The starting design is a nanobody modelled against a PadR family transcriptional regulator from unclassified Bacillota. Everything said here about structure and binding comes from computed predictions, with nothing measured.

Target, possibly one domain of the protein: MNIQFKKGVIELCVFSILSKKDHTAYELVKIISSSVKVPVGNLYPLLRHLTYEGLLETTMKEINGDSKKTYRLTKKGFEAKEIYLLEWQDIIYRVSNLIEED

Starting nanobody: EVQLVESGGGLVQPGGSLRLSCAASGVTFSNNAMGWFRQAPGKGREFVATHRNYNGRGRTNYADSVKGRFTISRDNAGNSVYLQMNSLRAEDTAVYYCLFYDLDGGFFGRGEPYWGQGTQVTVSS

Backbone model:
Amino acid sequence: MNIQFKKGVIELCVFSILSKKDHTAYELVKIISSSVKVPVGNLYPLLRHLTYEGLLETTMKEINGDSKKTYRLTKKGFEAKEIYLLEWQDIIYRVSNLIEED
Amino acid sequence: EVQLVESGGGLVQPGGSLRLSCAASGVTFSNNAMGWFRQAPGKGREFVATHRNYNGRGRTNYADSVKGRFTISRDNAGNSVYLQMNSLRAEDTAVYYCLFYDLDGGFFGRGEPYWGQGTQVTVSS
């Protein structure tokens, strides 16, 4: 799988999950890995990059007595999610047509 | 360069209707998406509806909050997009922005979205 394509798919998953609720990096890895049945690897470099670009932001939240870094989607991040979704929908449509043609 | 001009906004009572139009210039007629986002005061832009055109085949998508009330359409040349808004509610009050996105020009956020200047829709008694 092309490394840019895999990265983009994982980013879309991160945006989609965070658009519903804030999460820690650990929770994001668990959700993505269980849903798509692939190793996600180290998500921290990707989360750091998205945060630097202003698409995510962080806050400290007490979870089970521990203070843990929690990620949320910014306003800019919500816009990026919708653009990524457009690209995903188009790619799926194109690939489906190609696979199903005789 | 792609330029987008929205029109059709205004003041309307709850339950009323409006039709938004967006005229595009500088558009290639290849694979692209056009659509509508909106921004209420103090909030980010939120998705409303899109029409994706790929090899002459169109597909639409709507936010759950507007399904059954709003209808997106495009002309045959693909230079204008429309949003028919029926059964309007106070929560539909926002600035509505036209979007153009080249589906061949980007790869997971690498393309450049183009936005119009916005048209105000106000739903109030």

Residues are numbered sequentially along each chain. The nanobody lies along a helical stretch of the target, with its framework against target Lys75, Glu79 and Glu82. CDR1 and CDR2 cover target Leu86, and CDR2 continues to Tyr93 and Arg94. CDR3 meets target Ile83, Glu87, Asp90 and Arg94, and sets its Phe108 among target Phe5, Gly8, Val9, Tyr84, Trp88 and Ile91. This design is the first baseline.

Trial 1, A33G/L103Q, ranks far worse. In the baseline, CDR1 Ala33 rests on target Leu86 and CDR3 Leu103 on target Asp90; the variant has no reliable placement. Both replacements give up nonpolar surface, a plausible cost that cannot be assigned to either alone.

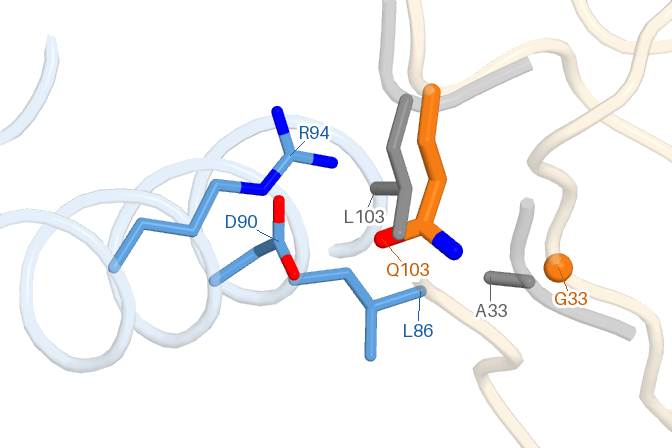
A33G and L103Q near target Leu86, Asp90 and Arg94, with old side chains gray, new ones orange and target residues blue. Throughout, dashed lines are the polar contacts of just the one model drawn; a bond that most other predictions lack is treated as absent in the text.

Trial 2, T50D/G109L, underperforms heavily in silico. CDR2 Thr50 lies against target Leu86, and the backbone of CDR3 Gly109 hydrogen-bonds to target Glu87. The variant cannot be docked with confidence. A carboxylate beside a leucine may be costly, as may bulk in place of a flexible glycine.

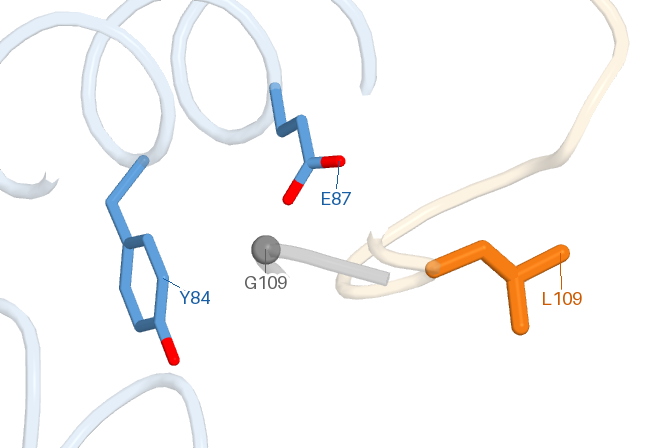
G109L near target Tyr84 and Glu87, with the variant laid onto the earlier pose.

Trial 3, R52G/F107K, ranks about level with the baseline, which stays. CDR2 Arg52 touches target Leu86 and hydrogen-bonds to Gln89, whereas Gly52 holds no lasting contact. In CDR3, Lys107 only grazes target Glu87 where Phe107 covered Gln4 and Phe5. The pose shifts: binder Asp104 loses its salt bridge to target Arg94, while binder Asn31 gains hydrogen bonds to Asp90 and Arg94, perhaps compensating.

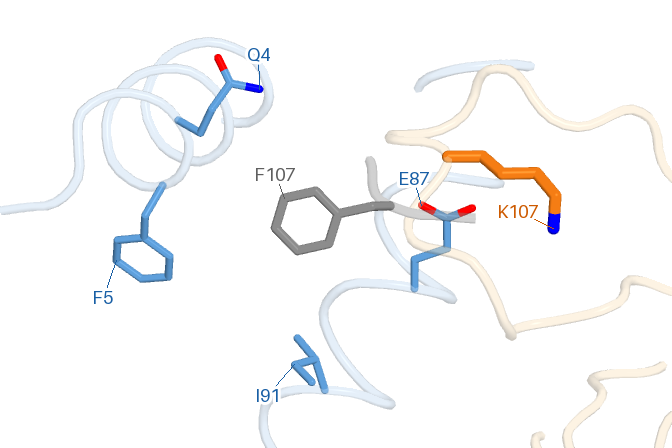
F107K with target Gln4, Phe5, Glu87 and Ile91.

Trial 4, D104T/R110I, is much inferior by the score. Of these CDR3 residues, Asp104 pairs with target Arg94 and Arg110 only brushes target Gln4. No dependable pose emerges. Threonine cannot keep the salt bridge, but the baseline's bridge also vanished in trial 3 without a net penalty, so that loss may not be the whole explanation.

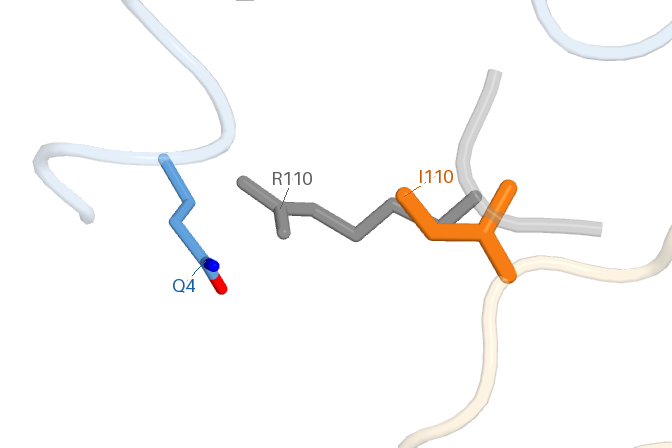
R110I near target Gln4, with the variant laid onto the earlier pose.

Trial 5, R57T/R59W, is predicted to impair binding severely. Both CDR2 arginines lie on target Tyr93, and the variant's position is uncertain. Long, cationic side chains suit an aromatic face, and a short threonine and a rigid tryptophan may fail to reproduce that fit.

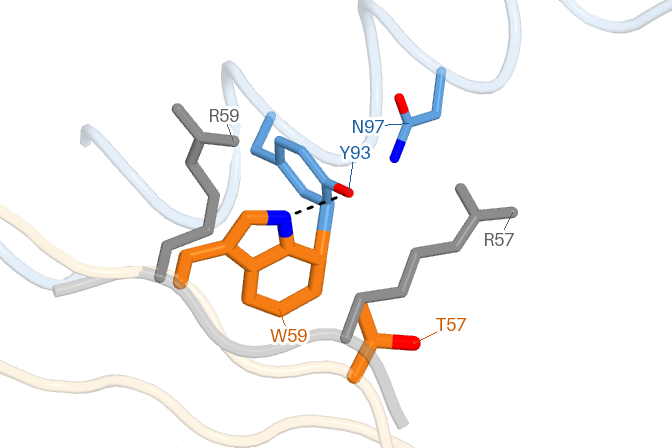
R57T and R59W with target Tyr93 and Asn97.

Trial 6, Y101R, ranks far below the baseline. CDR3 Tyr101 packs against target Ile83 and Glu87 and hydrogen-bonds to the glutamate. Arginine could in principle pair with that acid, yet no convincing complex forms. The site appears to need the ring's shape more than a complementary charge.

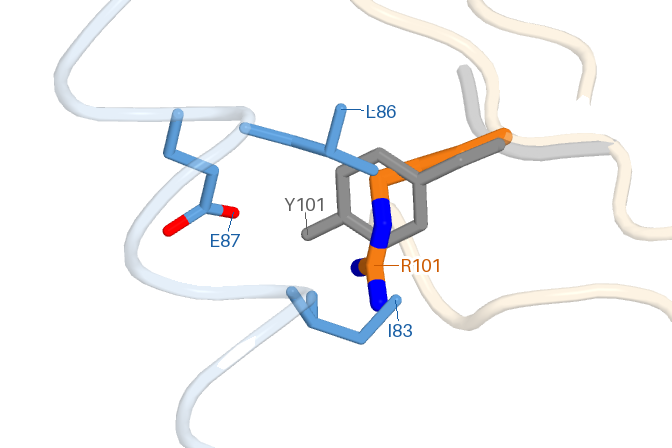
Y101R near target Ile83, Leu86 and Glu87, with the variant laid onto the earlier pose.

Trial 7, R52H, underperforms in silico. In place of the arginine's contacts with target Leu86 and Gln89, His52 bonds to the Leu86 backbone and leans on Asp90. Binder Ala33, Arg45 and Leu99 lose their packing on target Leu86, Glu79 and Ile83, respectively. Since the variant with Gly52 held level, an unfavorable seating with histidine seems likelier than a strict need for arginine.

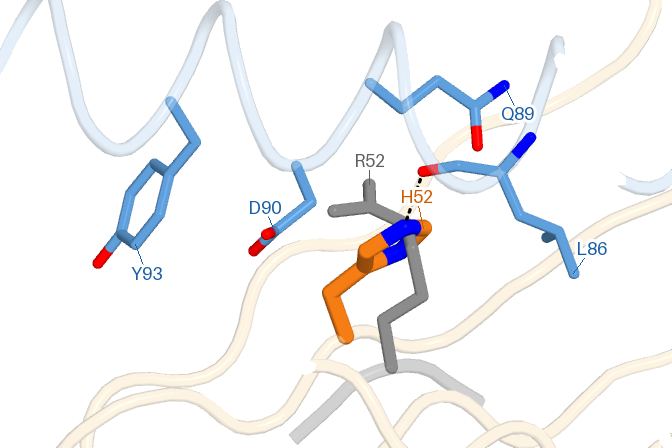
R52H with target Leu86, Gln89, Asp90 and Tyr93.

Trial 8, G109L, leaves the ranking essentially unchanged and is not carried forward. The glycine's backbone bond to target Glu87 disappears, and Leu109 finds no stable partner. Its neighbors trade contacts: binder Phe108 stops packing on target Tyr84 and Trp88, which binder Arg110 and Phe107 respectively take up. This tolerance points to T50D as the likelier liability in trial 2.

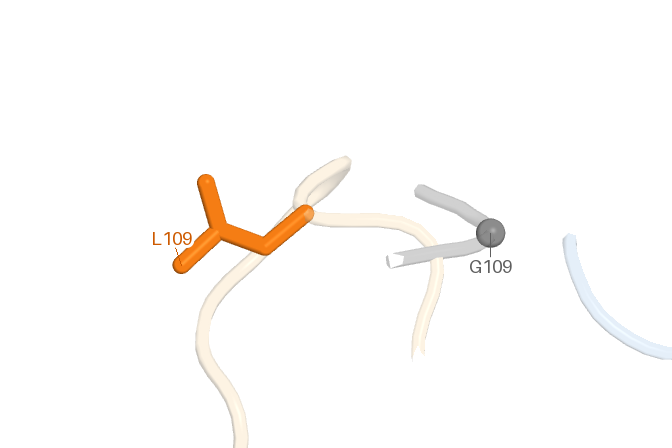
G109L, with the old binder laid onto the new pose and no target residue near enough to draw.

Trial 9, R57F/L103Y, is predicted to impair binding sharply. Binder Arg57 on target Tyr93 and binder Leu103 on target Asp90 both become aromatic, and the pose is no longer trustworthy. Each position has now figured in two unfavorable pairs, though neither has been isolated.

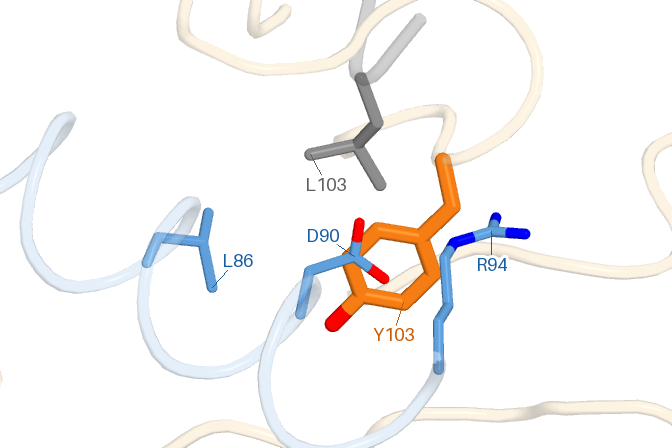
L103Y with target Leu86, Asp90 and Arg94.

Trial 10, F107Y/G111S, outperforms the baseline in silico and replaces it. The ring at binder position 107 moves from target Gln4 and Phe5 to Ile91. Binder Ser111 has no consistent contact where glycine skimmed target Glu87, and binder Phe108 loses target Trp88. The relocated ring may help, but the pair shares the credit.

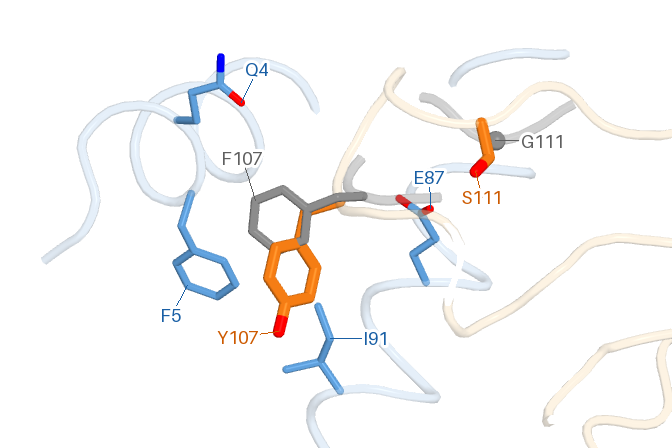
F107Y and G111S with target Gln4, Phe5, Glu87 and Ile91.

Trial 11, F108N, ranks far worse. Binder Phe108 fills the patch formed by target Phe5, Gly8, Val9, Tyr84 and Ile91, with a backbone bond to Glu87. With asparagine, the nanobody has no credible placement. A small polar amide presumably leaves this hydrophobic site unfilled, suggesting that the ring is an anchor.

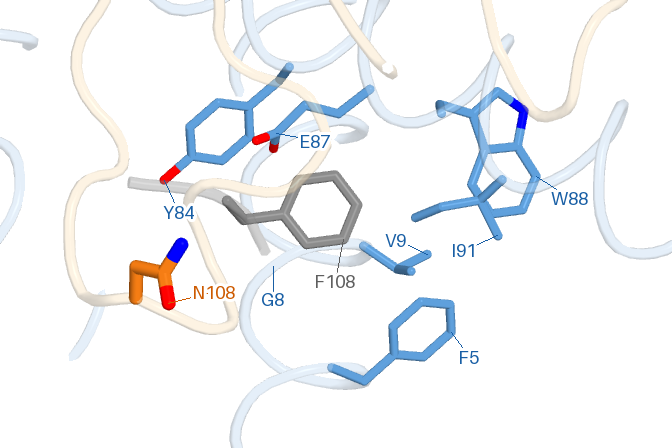
F108N near target Phe5, Gly8, Val9, Tyr84, Trp88 and Ile91, with the variant laid onto the earlier pose.

Trial 12, G109A, is superior by the score and becomes the baseline. Binder Gly109 had only marginal contact with target Tyr84 and Glu87, and alanine merely skims target Gln4. Next door, binder Arg110 gains a salt bridge to target Glu53. The benefit is probably indirect: a methyl group may steady the loop without the bulk of leucine, which brought no gain.

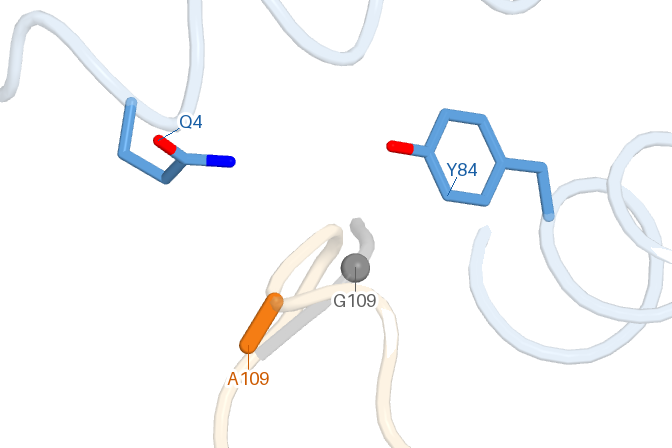
G109A with target Gln4 and Tyr84.

Trial 13, Y107F, is inferior by the score. In this baseline, binder Tyr107 lies on target Glu87 and Ile91 and hydrogen-bonds to Asp90 and Arg94. Phenylalanine keeps Ile91 and regains Phe5 but loses both bonds. Although binder Phe108 recovers target Trp88, the comparison favors the hydroxyl, likely because it engages the charged residues beside the hydrophobic patch.

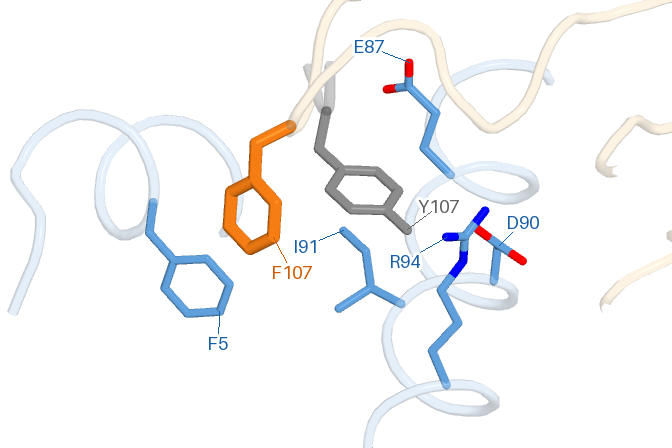
Y107F with target Phe5, Glu87, Asp90, Ile91 and Arg94.

Trial 14, R110L/S111R, is predicted to improve binding and is adopted. Binder Arg110 formed salt bridges with target Glu11 and Glu53 and both bonded to and packed against Tyr84. Leu110 instead nestles against Glu53, Leu55 and Tyr84. Binder Arg111 adds a salt bridge to target Glu87 where serine had no steady partner, and binder Phe108 gains a backbone bond to target Tyr84 while losing Val9. Nonpolar packing and the new charge pair may both contribute.

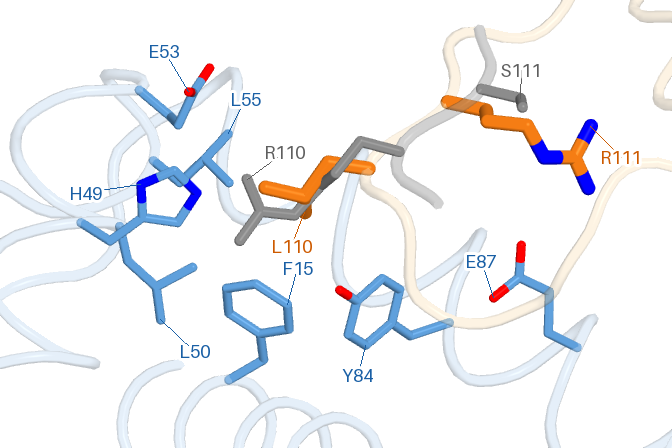
R110L and S111R with target Phe15, His49, Leu50, Glu53, Leu55, Tyr84 and Glu87.

Trial 15, A109L/L110I, underperforms by a wide margin in silico. Binder Ala109 only just reaches target Tyr84, while Leu110 is seated against Glu53, Leu55 and Tyr84. The variant yields no secure pose. Isoleucine branches closer to the backbone and may fit poorly, or Leu109, tolerated earlier, may crowd the altered loop.

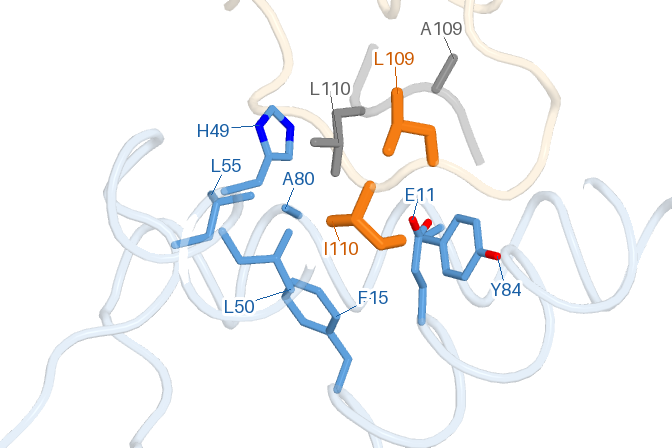
A109L and L110I with target Glu11, Phe15, His49, Leu50, Leu55 and Tyr84.

Trial 16, Y54A/R111E, ranks much worse. CDR2 Tyr54 covers target Tyr93 and Arg94, and CDR3 Arg111 pairs with target Glu87. The variant cannot be placed reliably. Losing the ring and setting acid against acid are both plausible causes.

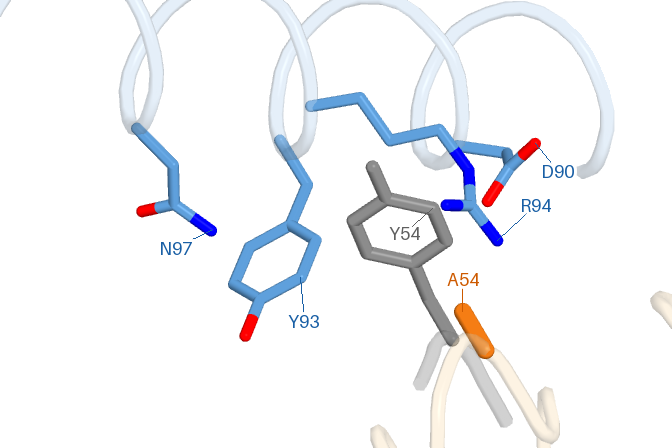
Y54A with target Asp90, Tyr93, Arg94 and Asn97.

The best design is the baseline from trial 14, carrying F107Y/G109A/R110L/G111R relative to the start, all in CDR3. It ranks far better than the starting nanobody, and its predicted interface is moderately confident.

Final nanobody: EVQLVESGGGLVQPGGSLRLSCAASGVTFSNNAMGWFRQAPGKGREFVATHRNYNGRGRTNYADSVKGRFTISRDNAGNSVYLQMNSLRAEDTAVYYCLFYDLDGGYFALREPYWGQGTQVTVSS

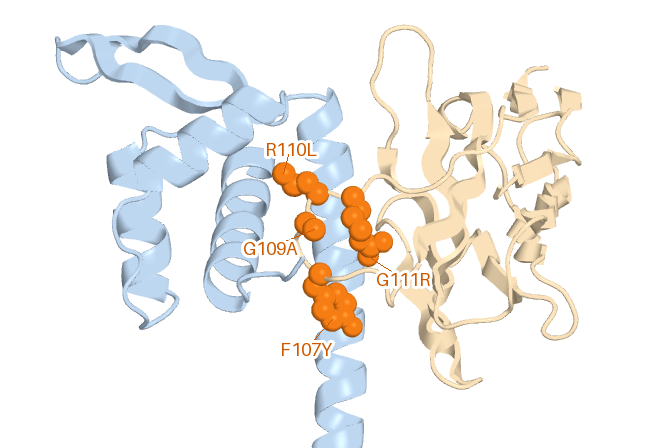
The final complex, with the target pale blue, the binder pale orange and side chains that differ from the start as orange spheres.

The predictions favor a binder with aromatic CDR3 anchors: Phe108 among target Phe5, Gly8, Tyr84 and Ile91, Tyr101 on target Ile83 and Glu87, and Tyr107 offering a hydroxyl to target Asp90 and Arg94. A small alanine suits binder position 109. With support only from paired replacements, they also favor Leu110 near target Leu55 and Tyr84, Arg111 opposite target Glu87, and Asp104 opposite target Arg94. The same caution applies to keeping binder Ala33 and Thr50 on target Leu86, Leu103 on target Asp90, and Tyr54, Arg57 and Arg59 around target Tyr93. The framework contacts remain untested. The models argue against a small polar residue at binder position 108, arginine at 101 and histidine at 52, and more tentatively against acids facing target Leu86 or Glu87 and isoleucine at binder position 110.